# Designing a minibinder for a polyketide cyclase

The target is a polyketide cyclase from Micrococcales.

Target sequence: MIEVVRGTRLPADALWPVLSDVRAWGSWLPTVRSVTPVEPGRPEEVGASYVVLQPGLPRATWTVTEWVPGRTFTWESRSPGVRSTGTHELLPGPDGTGIRLGIAWAGPFAGAVRLLLGRRTRQYVTREAEALEATATGRLTR

Starting binder sequence: SLDPEELAPYWSNDITLIRDTDDDGNATVIVIFPPSDEDLVRKIYKWLKKQGVKKYKFIFLDEQ

The predicted pose of the binder on its target:
Amino acid sequence: MIEVVRGTRLPADALWPVLSDVRAWGSWLPTVRSVTPVEPGRPEEVGASYVVLQPGLPRATWTVTEWVPGRTFTWESRSPGVRSTGTHELLPGPDGTGIRLGIAWAGPFAGAVRLLLGRRTRQYVTREAEALEATATGRLTR
Amino acid sequence: SLDPEELAPYWSNDITLIRDTDDDGNATVIVIFPPSDEDLVRKIYKWLKKQGVKKYKFIFLDEQ
């Protein structure tokens, strides 16, 4: 499992609209080429699925398993022998927010996936937390 | 796993924590600190010890 927690002075209300607009991730995340809904007319909700393209990572379809507006969403991707879980959580504090992004692998091939993709995935999750803060800051100044 | 409730006072300090846990349950924690904040480093060190983290690395963003 890989987990990144990044502290920011930004409130969760500034971060959530940027984080939760998954279809727009390709426009501001350096680690994401595109996020395409399987069902374009379906809102972001439990059961909604998205095809995610990332440089240097396999194409993956992620299905939302938890959606709590303003706080968190989780999605899962399944391939033969491995289940991937992506977590995205905003942790409010008195003077800021913790951005918590995580990825976990389970199943008989989870160790192999972590070995092959773990370093790149760690780098991407770290950059995603940084880019989220930077993008939300830029939107406040517009 | 990290206990984020104890970190809530530090969100405004621009720290970054990276936790990588292998299949054997061995975790490495990397903490990236903003420049010139010795009190923050001391508080995070105490938190890591409280969490039972055995393997960690500190990276300091120097004033350059």

All structures and binding effects here are computed rather than measured, so they may be mistaken.

## The binder's first strand and the loop before it

The first mutant changes binder isoleucine 15 to aspartate. Versus the baseline, for now the starting design, it is predicted to be a far weaker binder. Ile15 sits in a loop and makes a backbone hydrogen bond with target Gly7. The mutant cannot be placed reliably on the target, so its contacts are unknown.

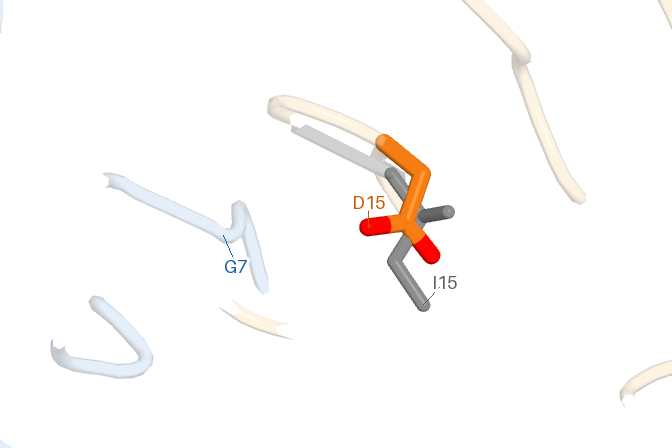
Isoleucine 15 to aspartate, with the old side chain gray, the new one orange and target Gly7 blue. These views use one predicted model apiece and draw its polar contacts as dashes; the text counts only contacts that most of the models share.

Leucine 17 to phenylalanine with isoleucine 18 to histidine: predicted binding deteriorates. In the binder's first strand, Phe17 keeps the backbone bond to target Val5. Ile18 rests against target Val4 and Arg122, whereas His18 keeps Val4 and trades Arg122 for packing and a hydrogen bond with target Thr126. Either change could be responsible.

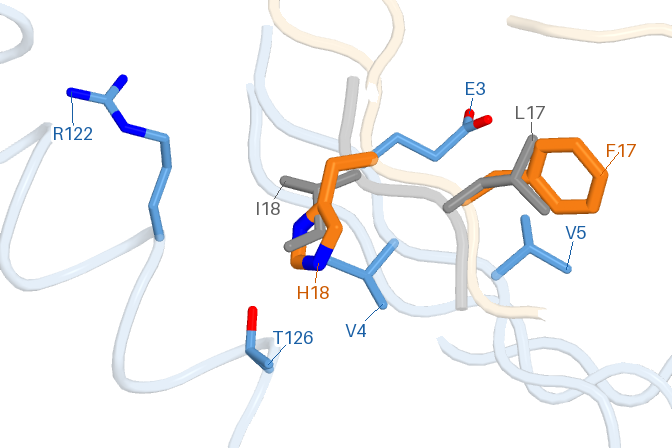
Leucine 17 to phenylalanine and isoleucine 18 to histidine, with target Val4, Val5, Arg122 and Thr126.

## The first helix and its neighbors

The binder with alanine 8 to leucine and aspartate 22 to isoleucine is a weaker predicted hit than the baseline. Ala8 only grazes target residues 92 to 94, while Leu8 leans on target Leu91; position 22 stays marginal. Binder Trp11 loses its hydrogen bond to Leu91 and its contact with target Gly96, and binder Asp14 loses its salt bridge to target Arg9. The leucine may crowd the tryptophan, though neither change is tested alone.

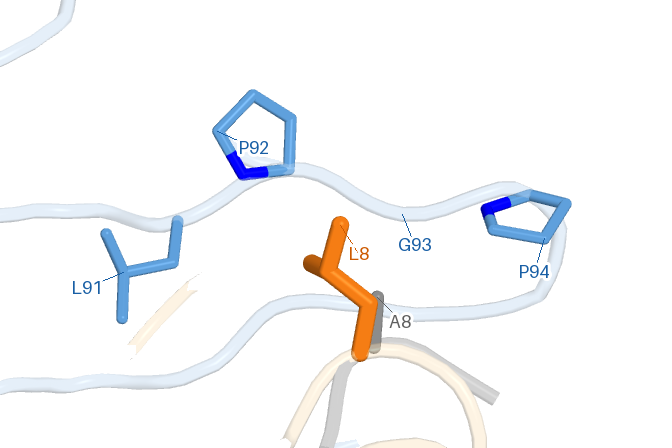
Alanine 8 to leucine, with target Leu91, Pro92, Gly93 and Pro94.

According to the prediction, changing tryptophan 11 to leucine and serine 12 to aspartate makes binding worse. Trp11 lies against target Val5, Gly7, Leu91, Gly96, Thr97 and Gly98, and hydrogen-bonds to the backbone of target Thr8 and Leu91. Leu11 retains only Gly98. Asp12 gives up serine's hydrogen bond to target Arg9 and its packing against target Asp95. Binder Asp14 again loses its salt bridge, and a new one between binder Arg19 and target Glu3 does not compensate.

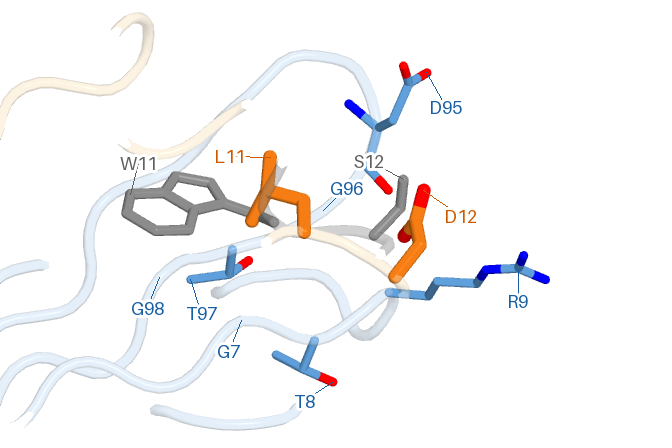
Tryptophan 11 to leucine and serine 12 to aspartate, with target Gly7, Arg9, Asp95 and Gly98.

The mutant with tryptophan 11 to aspartate and arginine 19 to histidine is expected to lower affinity sharply. No reliable bound structure emerges. Replacing a broad ring with a small charged group plausibly removes the helix's anchor, but the histidine may contribute too.

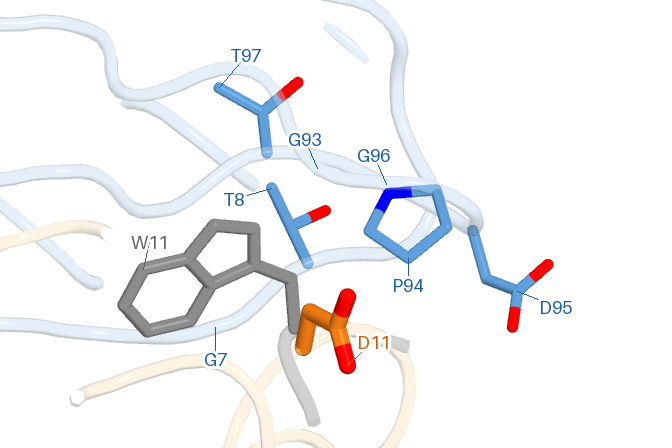
Tryptophan 11 to aspartate, with target Gly7, Thr8 and residues 93 to 97.

With tryptophan 11 to leucine alone, the binder is predicted to be weaker than the baseline. Leu11 keeps target Gly7, Thr97, Gly98 and the backbone bond to Thr8, but no longer reaches Val5, Leu91 or Gly96. Binder Leu2 picks up target Val5, while the Asp14 salt bridge is lost. Leucine seems too small for this glycine-rich patch, and its side chain cannot donate a hydrogen bond.

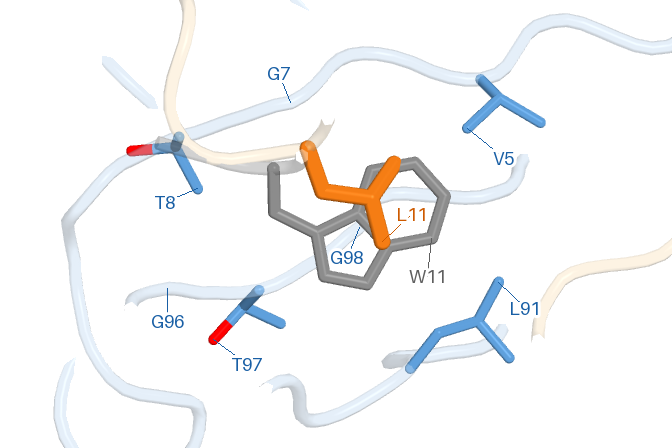
Tryptophan 11 to leucine, with target Val5, Gly7, Leu91 and residues 96 to 98.

## Along the target's N-terminal strand

Isoleucine 15 to threonine: computed binding falls below the baseline. The backbone bond to target Gly7 survives. Binder Pro4 gains contact with target Arg100 and binder Arg19 pairs with target Glu3, but the Asp14 salt bridge goes. Threonine is branched like isoleucine yet smaller and more polar, suggesting that hydrophobic bulk matters here.

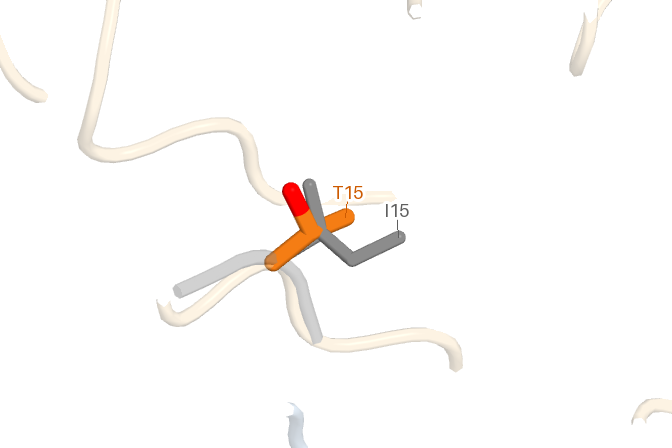
Isoleucine 15 to threonine, with no target residue near enough to draw.

The binder with arginine 19 to isoleucine is a far stronger predicted hit and becomes the baseline. Both residues make the same backbone bond with target Glu3. Elsewhere, binder Pro4 gains target Arg100 and binder Ile18 loses target Val4, shifts that hardly explain so large a gain. Isoleucine favors extended strands, so it may steady the binder's pairing with the target.

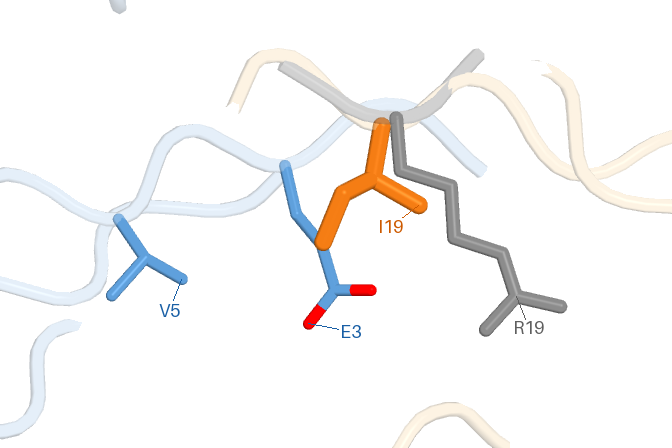
Arginine 19 to isoleucine, with target Glu3 and Val5.

According to the prediction, adding proline 4 to valine and aspartate 14 to glycine improves binding, and both changes join the baseline. In the helix, Val4 keeps target Arg100 and exchanges target Leu91 for Val5. In the loop, Gly14 merely brushes target Gly7 but removes a negative charge near target Glu133. Better packing or less repulsion could help; their shares cannot be separated.

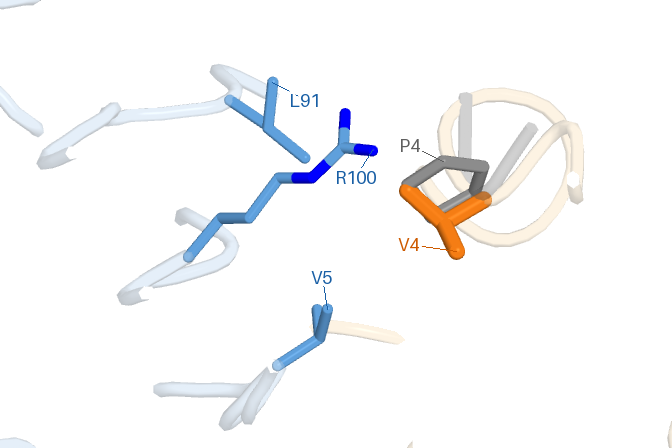
Proline 4 to valine, with target Val5, Leu91 and Arg100.

Changing isoleucine 15 to arginine is expected to lower affinity greatly. The backbone bond to target Gly7 persists, and binder Thr16 and Ile18 regain contacts with target Arg6 and Val4. However, binder Trp11 loses its hydrogen bonds to target Thr8 and Leu91 and its packing against Gly96. Since aspartate, threonine and arginine all fare poorly, Ile15 may provide hydrophobic support within the binder itself.

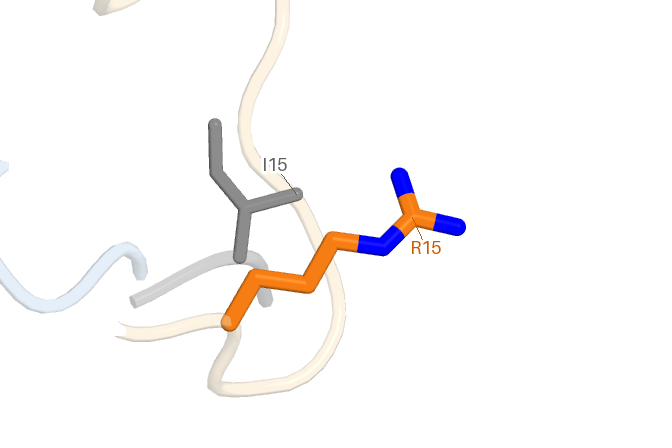
Isoleucine 15 to arginine, with no target residue near enough to draw.

## Across the helix and strand contacts

Versus the baseline, the mutant with proline 9 to tyrosine and tryptophan 11 to lysine is predicted to bind far more weakly. Tyr9 settles against target Pro94, which proline only grazes. Lys11 forms a salt bridge with target Asp95 but abandons all the tryptophan's contacts. Despite some gains nearby, binder Leu17 loses its packing against target Val5, and binder Asp20 its salt bridge to target Arg114. The missing ring is the likeliest cause.

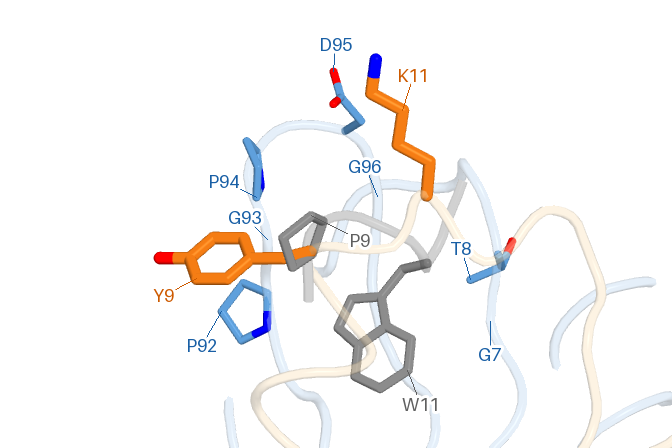
Proline 9 to tyrosine and tryptophan 11 to lysine, with target Gly7, Pro94, Asp95 and Gly96.

Isoleucine 19 to tyrosine: modelled binding deteriorates. Tyr19 keeps the backbone bond to target Glu3, adds another hydrogen bond to it, and lies against both Glu3 and target Val5. Binder Ser1, Leu2 and Ser12 also gain contacts, while binder Glu5 leaves target Leu91 and Glu89. The contacts do not explain the decline; a compact, branched side chain may simply suit this strand better.

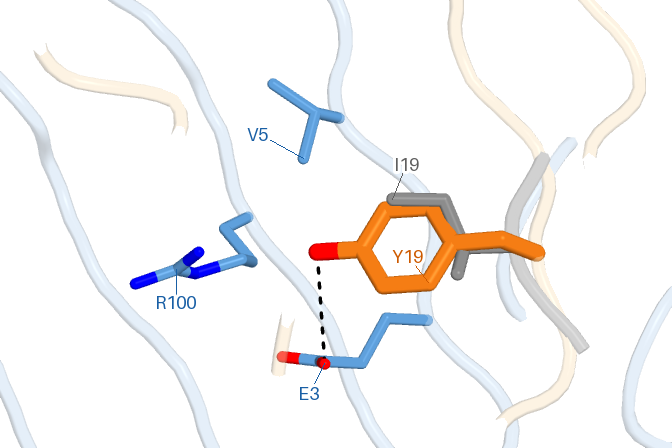
Isoleucine 19 to tyrosine, with target Glu3, Val5 and Arg100.

The binder with proline 9 to isoleucine and glycine 14 to glutamate is predicted to be a comparable hit, so the baseline stays. Ile9 gains packing against target Pro94, Glu14 restores a negative charge near target Glu133, and binder Glu5 loses target Leu91. These effects may cancel, or each may be small, which cautions against crediting the earlier gain to charge removal.

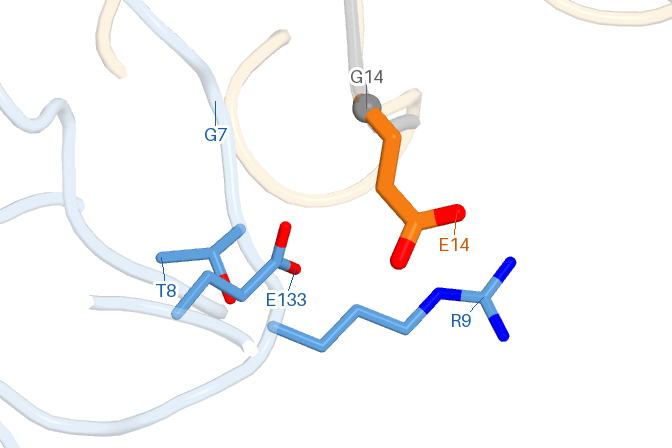
Glycine 14 to glutamate, with target Gly7, Thr8, Arg9 and Glu133.

According to the prediction, the mutant with valine 4 to isoleucine and tryptophan 11 to leucine binds worse than the baseline. Ile4 adds target Leu91 to valine's contacts, while binder Glu5 loses it. Leu11 again falls short of target Val5, Leu91 and Gly96. Extra bulk at position 4 apparently cannot replace the ring.

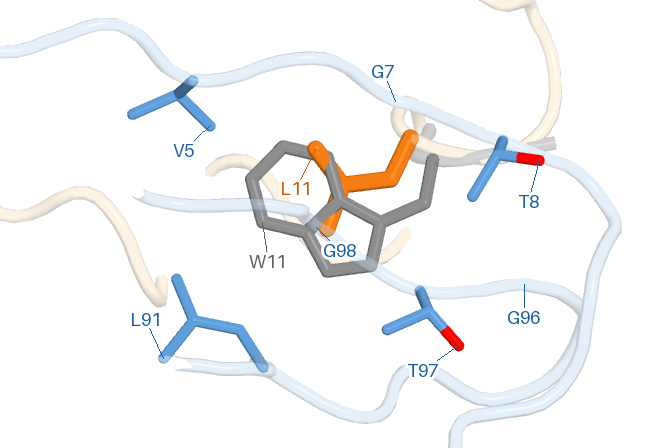
Tryptophan 11 to leucine, with target Val5, Thr8, Leu91 and residues 96 to 98.

## From the binder's later segments back to its first helix and strand

Changing serine 36 to arginine is expected to preserve affinity, and it is not carried forward. Neither residue makes lasting contact with the target from this loop, so the added charge presumably finds no partner.

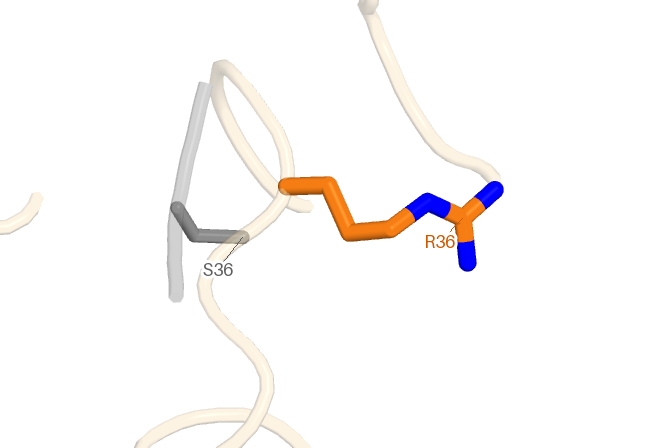
Serine 36 to arginine, with no target residue near enough to draw.

With lysine 46 to glutamate, the binder is predicted to be about as good as the baseline, which stays. This position in the second helix does not engage the target with either charge, which probably explains the tolerance.

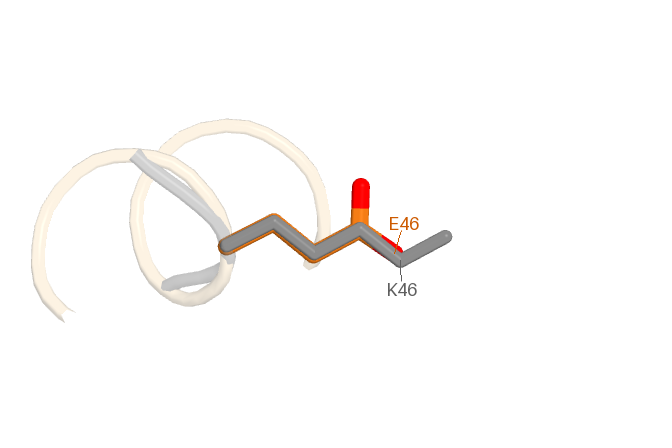
Lysine 46 to glutamate, with no target residue near enough to draw.

Alanine 8 to serine with serine 36 to arginine: predicted binding holds steady, and neither change is kept. Like alanine, Ser8 only skims target Pro92, Gly93 and Pro94, and Arg36 again has no partner. A small side chain appears sufficient at position 8.

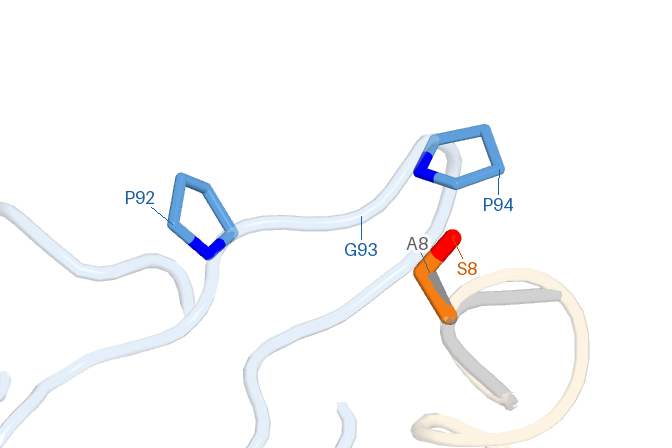
Alanine 8 to serine, with target Pro92, Gly93 and Pro94.

The binder with glutamate 5 to phenylalanine and aspartate 20 to methionine is a comparable predicted hit and is not adopted. Phe5 keeps target Leu91 while removing a like charge near target Glu89. Met20 gives up salt bridges to target Arg114 and Arg122 but rests against Arg122, and binder Asp23 now pairs with Arg114. The new contacts may offset the lost ones.

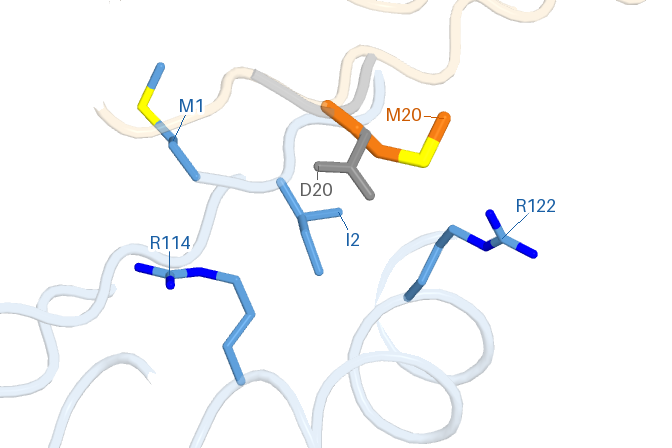
Aspartate 20 to methionine, with target Met1, Ile2, Arg114 and Arg122.

## The whole interface

The best design carries proline 4 to valine, aspartate 14 to glycine and arginine 19 to isoleucine. It is predicted to bind far better than the start, with a confidently modelled interface.

Final binder sequence: SLDVEELAPYWSNGITLIIDTDDDGNATVIVIFPPSDEDLVRKIYKWLKKQGVKKYKFIFLDEQ

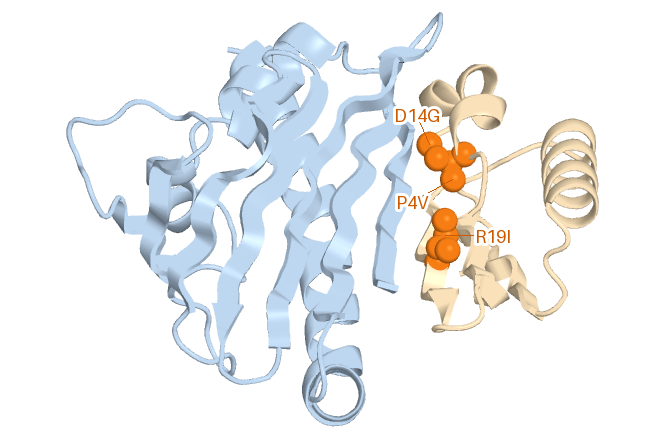
The final complex, with the target pale blue, the binder pale orange and side chains that differ from the start as orange spheres.

The predictions favor a binder that pairs with the target's N-terminal strand, through backbone bonds from binder positions 15, 17, 19 and 21 to target Gly7, Val5, Glu3 and Met1. Isoleucine is the best residue tried at both 15 and 19. They also favor tryptophan at 11, spanning the target patch around Gly7, Leu91 and Gly98.

On the binder, Val4 and Gly14 are favored together, as is keeping Leu17 with Ile18. Binder Asp20 complements target Arg114 and Arg122 but appears replaceable, and positions 36 and 46 tolerate the charges tried. The predictions argue against smaller or charged residues at 11, polar or charged ones at 15, arginine or tyrosine at 19 and, less certainly, bulk at 8.